Our target is a helix-turn-helix protein, with this sequence: MFKVLLNRDNLEKAMLRHNLSRKLLAKKIGITPSYLCRILNGKQAPTAAVRQTLLDYFKSYSFDDLFTIEENGDG

We start from this nanobody, numbered sequentially along the chain rather than by an antibody scheme: QVQLVESGGGLVQAGGSLRLSCAASRSDSRLGAMGWYRQAPGKQRELVADIGIIGDTDYADSVKGRFTIARDNAKNTAYLQMNSLKPEDTAVYYCNAFLLGVSGEELWGQGTQVTVSS

Computed backbone of the complex, before any changes:
């Protein structure tokens, strides 16, 4: 079984290239800062809707640039 | 041009309730996160609550358990249910939202006065 996680390093680099803070990015893609913090830290997998909003925002980035697909540990 | 229209403020006795509403002036707007800030005289504006497009929420510690934020995405409207109101909740409450996207902009309402008497 698999889950999709945010590629933290690549997203943080994308944020730097676009002069975005975590708070500003959260606002621009329509989520709360606490939710963004949880998905950046791997505490929560982003929903399909949030993944699509990130891809729509960062149009020059592919799915594999922004996300990693990982097996659930004990799954 | 999109503007936020607030309603629901007023005077209420301590322990009472109010429900604030904030609607976008255009129903076809793509609103992202919506929220409420408040500012008492002589103080800095502070976040009260916000809510994201997937229903994710944050609350200031001072209002947790008493206030509930909700949104109706079809109507581009946010609601703040304020229960167990205290005199310290007295402030002007401002609706805030962002338009989605790279060129999206921050929107603020005019503010609505909430006054809680002891």
């Amino acid at each position: 079984m698999f889950k999709v996680l945010l590629n933290r390093d690549n997203l943080e680099k994308a944020m730097l290239r676009h002069n975005l803070s975590r708070k500003l990015l959260a606002k621009k893609i329509g989520i709360t800062p606490s939710y963004l913090c949880r998905i950046l830290n791997g505490k929560q997998a982003p929903t399909a809707a949030v993944r699509q909003t990130l891809l729509d925002y960062f149009k020059s980035y592919s799915f594999d640039d922004l996300f990693t697909i990982e097996e659930n540990g004990d799954g | 041009q999109v503007q936020l229209v607030e309603s629901g403020g007023g005077l209420v006795q301590a322990g009472g309730s109010l429900r604030l509403s904030c609607a976008a002036s255009r129903s076809d707007s793509r609103l992202g996160a919506m929220g409420w800030y408040r500012q008492a005289p002589g103080k800095q504006r502070e976040l009260v609550a916000d809510i994201g497009i997937i229903g994710d929420t944050d609350y200031a510690d001072s209002v947790k358990g008493r206030f509930t934020i909700a949104r109706d995405n079809a109507k581009n409207t946010a609601y703040l249910q304020m229960n167990s109101l205290k005199p310290e909740d007295t402030a002007v409450y401002y609706c805030n939202a962002f338009l989605l996207g790279v060129s999206g902009e921050e929107l603020w309402g005019q503010g609505t006065q909430v006054t809680v008497s002891s």

Every structure and outcome here is a computed prediction, and no affinity has been measured.

We begin in the nanobody's CDR3 with Phe98→Tyr. The predicted interaction keeps the strength of the reference, our best design so far. Phenylalanine rests against the target's Leu24 and Lys27, while tyrosine keeps only Lys27, and the binder's Gly104 loses its backbone hydrogen bond to Lys28. The added hydroxyl brings no evident benefit, so the reference stays.

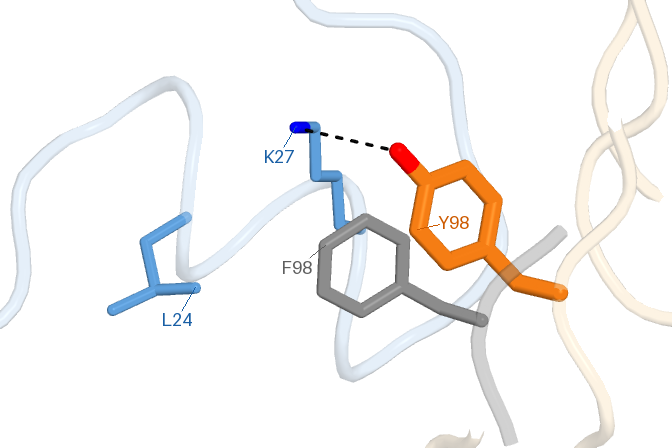
Phe98→Tyr beside target Leu24 and Lys27, with the old side chain gray, the new one orange and the target's residues blue. These views use one predicted model apiece and draw its polar contacts as dashes; the text goes by what most predictions agree on, which may be fewer bonds.

Next come Asp56→Leu, Leu100→Glu and Gly101→Trp. In the modelled complex, this variant binds less favorably than the reference. It has no reliable pose, so we can only ask what is at stake. Asp56, in CDR2, hydrogen-bonds to the target's Thr32, which a leucine side chain cannot do. Leu100 lies against target Ile29, an awkward neighbor for a charge, and Gly101 makes a backbone hydrogen bond with target Lys28. Any of these changes could be responsible.

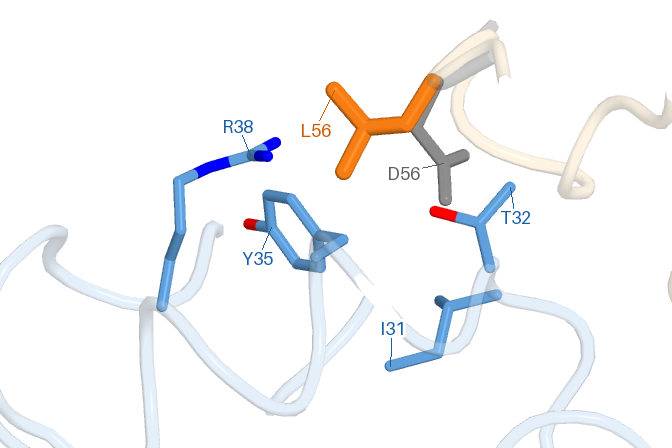
Asp56→Leu, laid onto the earlier design's pose, with target Ile31, Thr32, Tyr35 and Arg38.

Now we pair Phe98→Tyr with Leu100→Met, and get a large gain in predicted affinity. Where leucine touched the target's Ile29, methionine spreads across Lys28, Ile29 and Gly30. Tyr98 also reaches Lys28, and binder Asp58 settles against target Thr32, though binder Ala33 and Gly104 lose contacts. Since tyrosine alone was neutral, the flexible methionine probably matters, by itself or together with the ring. This becomes the reference.

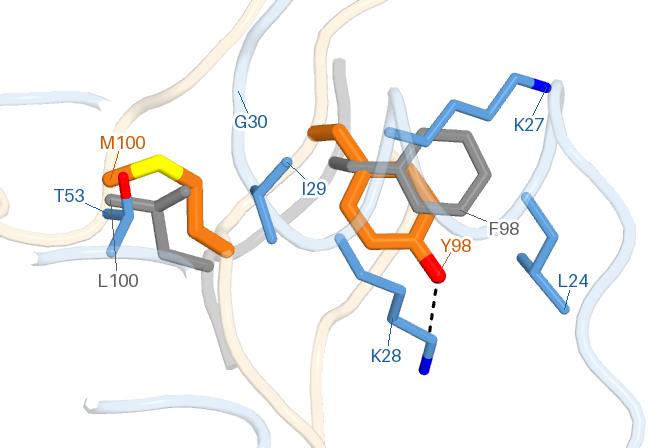
Leu100→Met and Phe98→Tyr, with target Leu24, Lys27, Lys28, Ile29, Gly30 and Thr53.

With Ile53→Phe, Glu105→Arg and Glu106→Asp, affinity for the target will probably decrease. The new CDR2 ring adds contacts with target Ile31 and Ala49, position 105 stays unengaged, and Asp106 keeps the salt bridge to target Lys27. But binder Met100 and Gly101 both let go of Lys28, and Asp58 slips off Thr32. Those losses may outweigh the ring's extra packing.

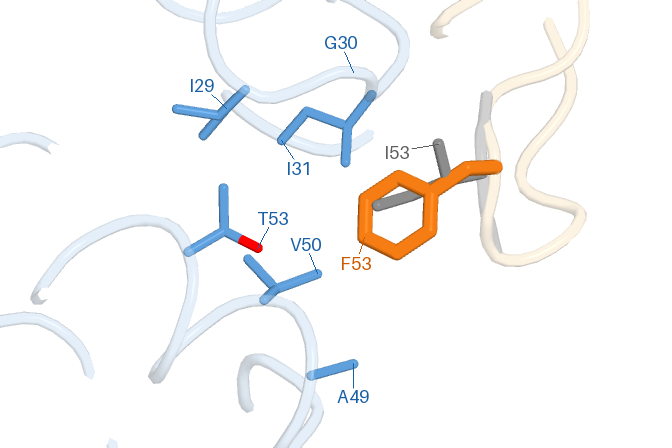
Ile53→Phe among target Ile29, Gly30, Ile31, Ala49, Val50 and Thr53.

Take Asp56→Met with Met100→His. Predicted binding worsens sharply, and no dependable pose emerges. Methionine cannot reproduce the aspartate's hydrogen bonding to target Thr32, and the stiffer, more polar histidine may fit poorly across Lys28 to Gly30. We cannot separate the two effects.

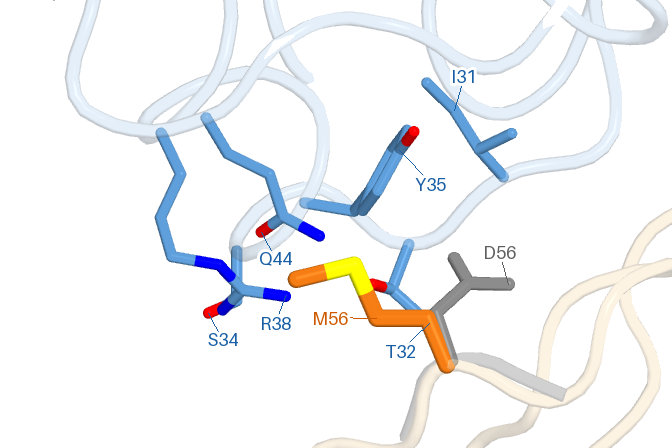
Asp56→Met, superposed on the earlier design's pose, near target Ile31, Thr32, Ser34 and Tyr35.

The following step is a single CDR2 mutation, Asp50→Gln. The computed interaction loses strength against the reference. Asp50 formed a salt bridge with target Lys27 in the starting design, but by now it only grazes Thr32 and Pro33, as does glutamine. Binder Met100 also loses Lys28. The local contacts explain little, though a negative charge may be useful near this lysine-bearing surface.

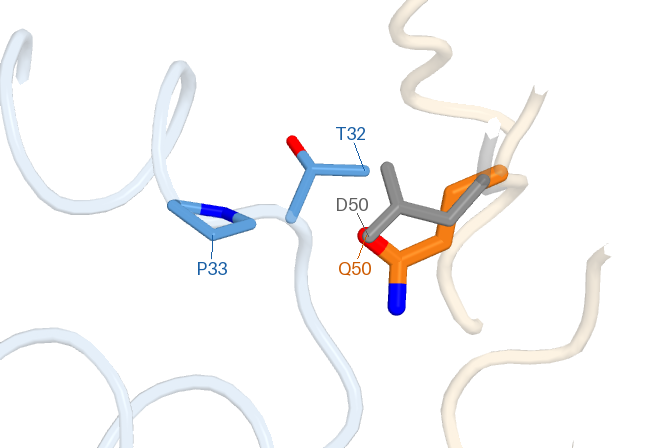
Asp50→Gln beside target Thr32 and Pro33.

When we model Gly52→Asn with Tyr98→Ile, the variant binds far less favorably than the reference. Its placement is uncertain. The binder's Gly52 skims target Gly30, Ile31 and Thr32, perhaps leaving no room for a side chain, while isoleucine removes the flat ring that lay against Lys27 and Lys28.

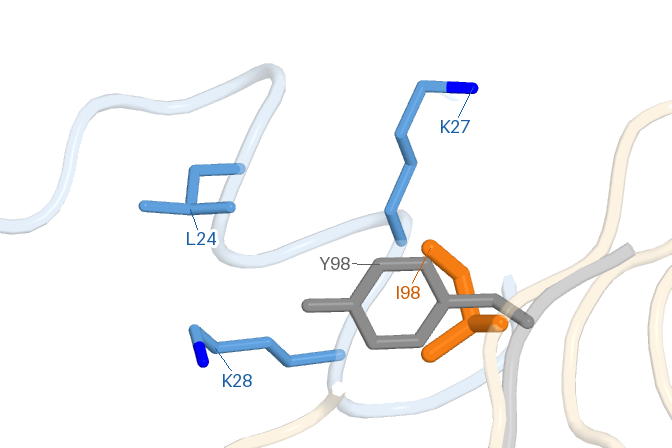
Tyr98→Ile near target Leu24, Lys27 and Lys28.

Staying in CDR2, Ile54→Tyr with Asp58→Asn gives a large loss in predicted affinity. Again the pose is unresolved. In the reference, Ile54 nestles against the target's Tyr35 and Val50, where a tyrosine may be too large. Asp58 hydrogen-bonds to both the backbone and side chain of target Ser34, and a neutral amide may accept those bonds less well.

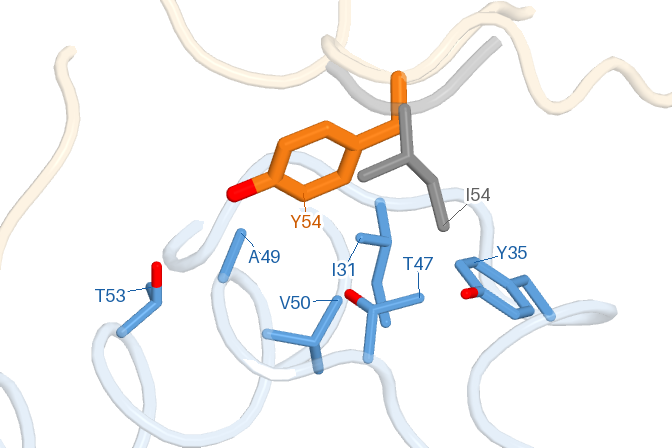
Ile54→Tyr, with target Ile31, Tyr35, Thr47, Ala49, Val50 and Thr53.

If we make Tyr98→Glu and Gly101→Tyr, affinity is expected to fall steeply. A glutamate might seem a natural partner for the target's Lys27 and Lys28, but it gives up the ring's packing. A bulky residue at binder position 101 could also disturb the backbone bond to Lys28. With no trustworthy pose, both remain conjectures.

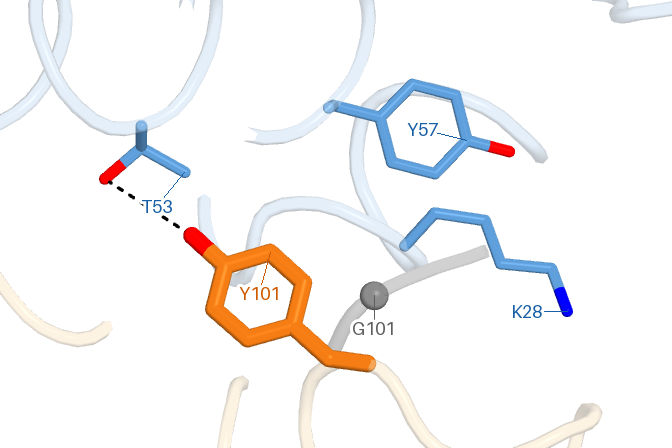
Gly101→Tyr near target Lys28, Thr53 and Tyr57.

Now consider Tyr98→Phe, Val102→Ile and Glu106→Asp, all in CDR3. Modelled binding gets much worse, and the complex has no convincing arrangement. The reference uses these positions to hold target Lys27, Lys28 and Tyr57, with Val102 bonding to Lys28 through its backbone and leaning on Tyr57. Each change is chemically mild, and the contacts do not explain so large a drop.

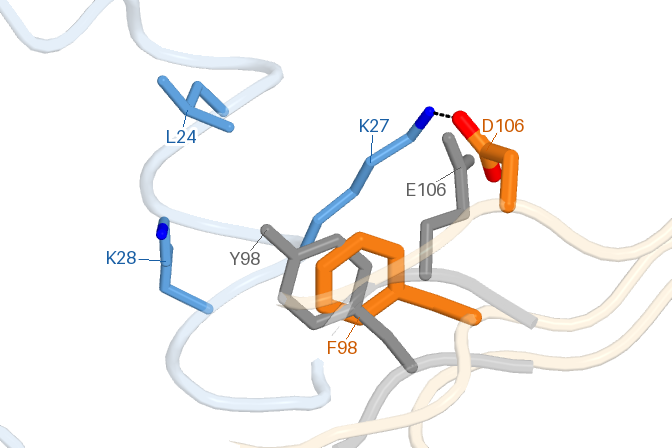
Tyr98→Phe and Glu106→Asp, with target Leu24, Lys27 and Lys28.

Then we have Gly52→Ile, Val102→Ala and Gly104→Glu. The predicted interaction is far weaker than the reference's, with no settled pose. Both binder glycines sit at the target's surface, Gly52 near Gly30 to Thr32 and Gly104 near Lys28, so new side chains could crowd it. Alanine also offers less surface to target Tyr57.

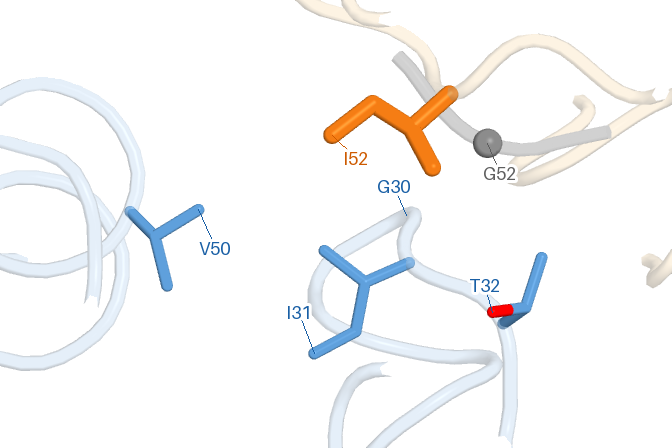
Gly52→Ile beside target Gly30, Ile31, Thr32 and Val50.

With Leu31→Ile, Ile51→Tyr and Glu106→Asp, the modelled variant binds about as favorably as the reference. Neither Ile31, in CDR1, nor Tyr51, in CDR2, touches the target steadily. Asp106 preserves the salt bridge to target Lys27, and binder Asp50 moves against Thr32. Little changes at the interface, and we keep the reference.

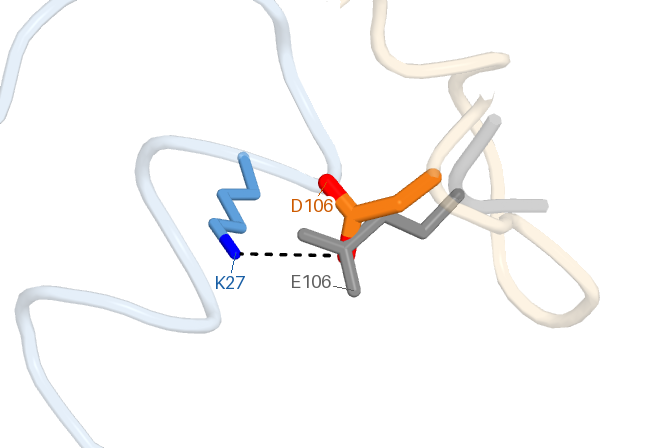
Glu106→Asp beside target Lys27.

Ile53→Phe on its own comes out about level in predicted affinity. The residue keeps its backbone hydrogen bond and packing with target Gly30, and the ring extends to Ile31, Ala49 and Thr53. Binder Ala33 regains Gly30, but Met100 loses its hold on Lys28 through Gly30. One patch seems to be traded for another, and the reference stands.

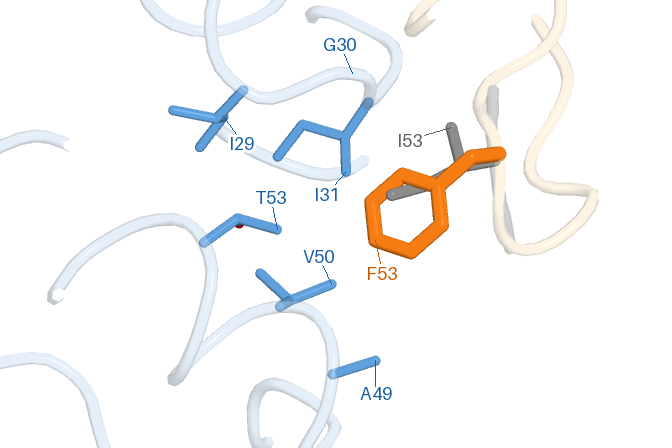
Ile53→Phe, with target Ile29, Gly30, Ile31, Ala49, Val50 and Thr53.

Combine Leu31→Ile, Ala33→Ile and Ile53→Phe, and affinity will probably increase. The binder's Ile31 makes no steady contact, but Ile33, also in CDR1, reaches target Lys27 and Thr32, where alanine merely brushed Gly30. Phe53 now covers target Val50 too. Met100 gives up Lys28, but keeps Ile29 and Gly30 and adds target Thr53. Filling the space at position 33 plausibly complements the ring, although that mutation is never tested alone. All three enter the reference.

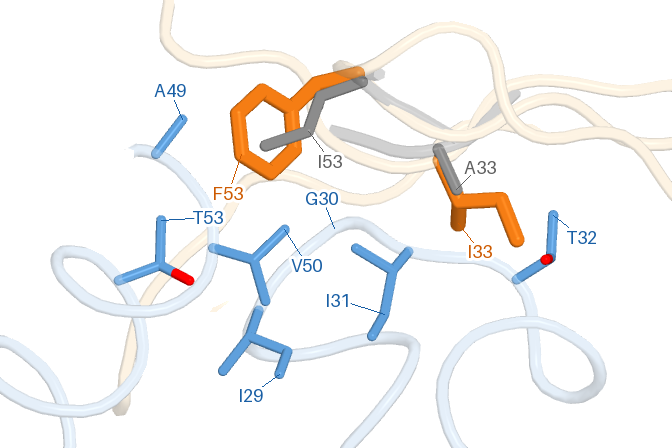
Ile53→Phe and Ala33→Ile, with target Ile29, Gly30, Ile31, Thr32, Ala49, Val50 and Thr53.

On this background we try Glu106→Asp alone, and predicted binding improves. The salt bridge to target Lys27 persists, while binder Tyr98 gains a hydrogen bond to Lys28 and Met100 leaves Thr53. The shorter acid may let CDR3 sit a little better. It brought no gain in earlier combinations, so the benefit may depend on its surroundings. We carry it forward.

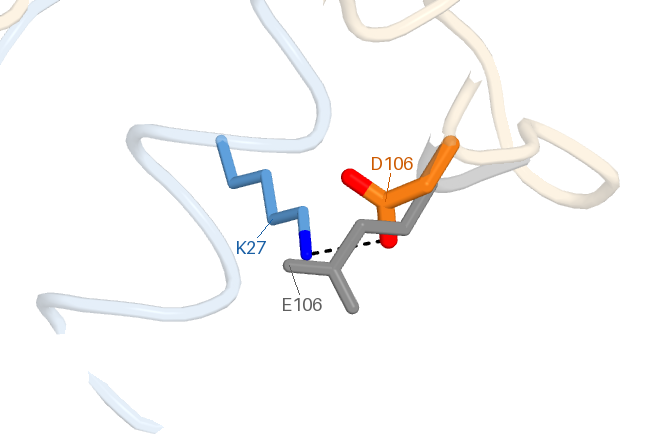
Glu106→Asp with target Lys27.

Next is Tyr98→Phe by itself. The computed interaction keeps the strength of the reference. Phenylalanine loses the hydrogen bond to target Lys28 but still lies against both lysines. So the ring seems to matter more than the hydroxyl, and that bond is unlikely to explain the previous step's gain. Tyrosine stays.

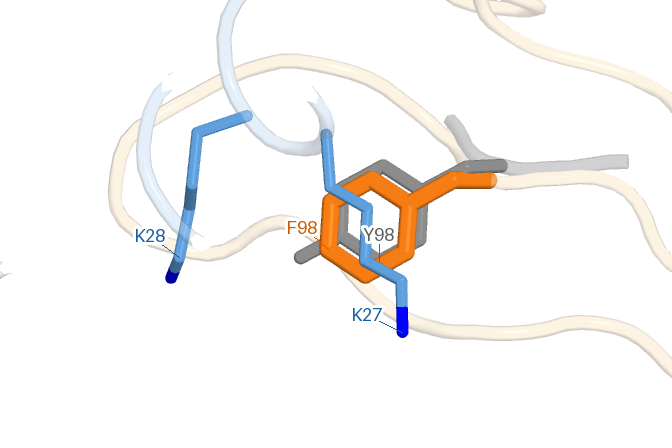
Tyr98→Phe beside target Lys27 and Lys28.

In the model, the variant with Asp58→Ser, Tyr98→Met and Val102→Gly binds much less favorably than the reference. Ser58 loses the hydrogen bonds to target Ser34, and Gly102 abandons Lys28 and Tyr57. Met98 still touches both lysines, and binder Ile33 picks up Gly30, but Met100 and Gly101 lose contacts along Lys28 to Gly30. The shortened side chains appear to loosen CDR2 and CDR3 together.

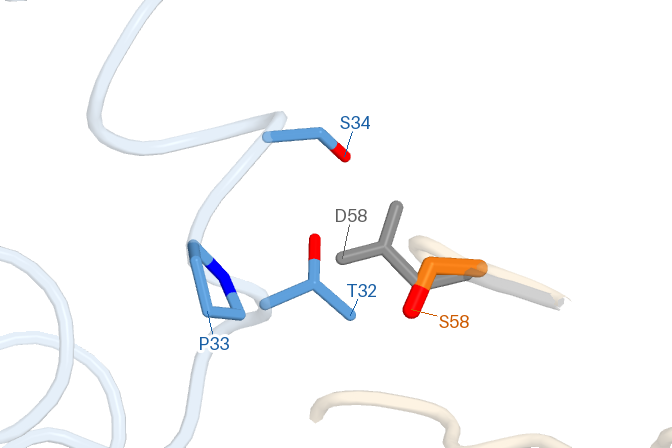
Asp58→Ser near target Thr32, Pro33 and Ser34.

Asp56→Ser with Val102→Phe brings a large predicted loss of affinity. Serine keeps a hydrogen bond to target Thr32 and touches Tyr35, but loses the bond to Thr32's backbone and the packing on Ile31 and Thr32. Phe102 retains valine's contacts. That points toward position 56, though a cost from the bulkier ring cannot be excluded.

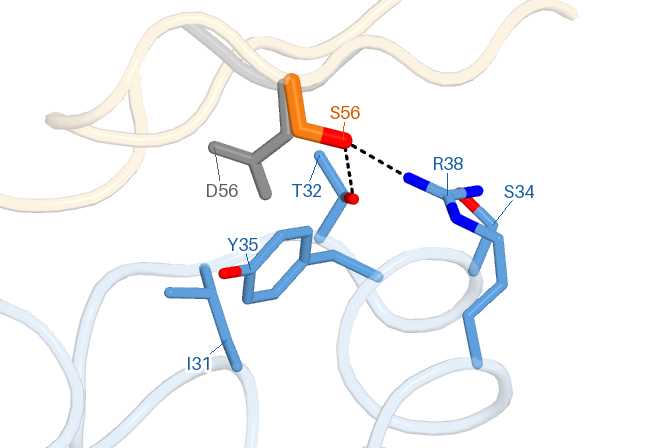
Asp56→Ser, with target Ile31, Thr32, Ser34, Tyr35 and Arg38.

With Phe53→Trp and Asp58→Ser, we expect affinity to decrease substantially. Tryptophan adds a hydrogen bond to the backbone of target Ile29, but no longer covers Ile31, Val50 or Thr53. Ser58 again lets go of Ser34, and binder Gly101 and Val102 come away from the target. An oversized ring, a missing aspartate, or both could be displacing the nanobody.

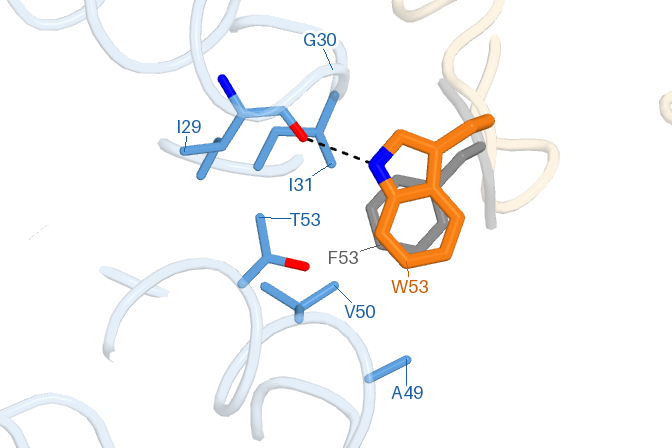
Phe53→Trp among target Ile29, Gly30, Ile31, Ala49, Val50 and Thr53.

The best design overall therefore carries Leu31→Ile, Ala33→Ile, Ile53→Phe, Phe98→Tyr, Leu100→Met and Glu106→Asp. It is predicted to bind far better than the start, with a confidently modelled interface.

Here is its sequence: QVQLVESGGGLVQAGGSLRLSCAASRSDSRIGIMGWYRQAPGKQRELVADIGFIGDTDYADSVKGRFTIARDNAKNTAYLQMNSLKPEDTAVYYCNAYLMGVSGEDLWGQGTQVTVSS

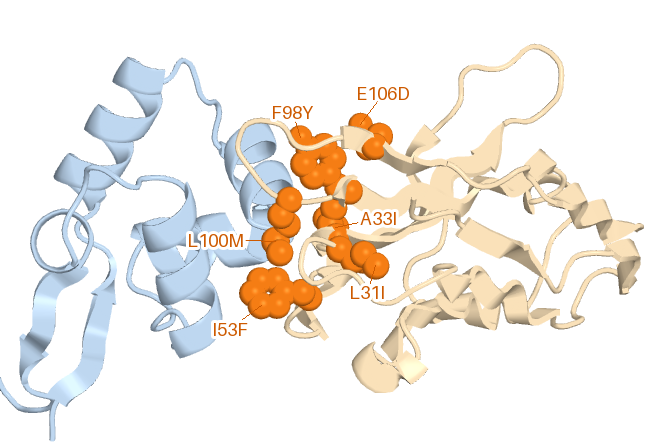
The whole final complex, with the target pale blue, the binder pale orange and the side chains that differ from the start as orange spheres.

So what does this target want? The predictions favor a binder that follows its surface from Lys27 to Tyr35 and reaches the helix bearing Ala49, Val50, Thr53 and Tyr57. In CDR3, that means an aromatic ring at 98 against the target's lysines, methionine at 100 across Lys28 to Gly30, and a short acid at 106 for Lys27. Gly101 and Val102 supply backbone bonds to Lys28, with the valine also touching Tyr57.

In CDR1 and CDR2, the predictions favor isoleucine at 33 together with phenylalanine at 53, and isoleucine at 54 against target Tyr35 and Val50. Aspartates at 56 and 58 provide the hydrogen bonds to target Thr32 and Ser34.

They argue against replacing those aspartates or the binder's Asp50, removing the ring at 98, enlarging the glycines at 52, 101 and 104, or adding further bulk at 53 and 54. Most of those warnings come from combined mutations, so they are tentative for any one position. Above all, the models favor new packing that leaves the neighboring loop's grip in place.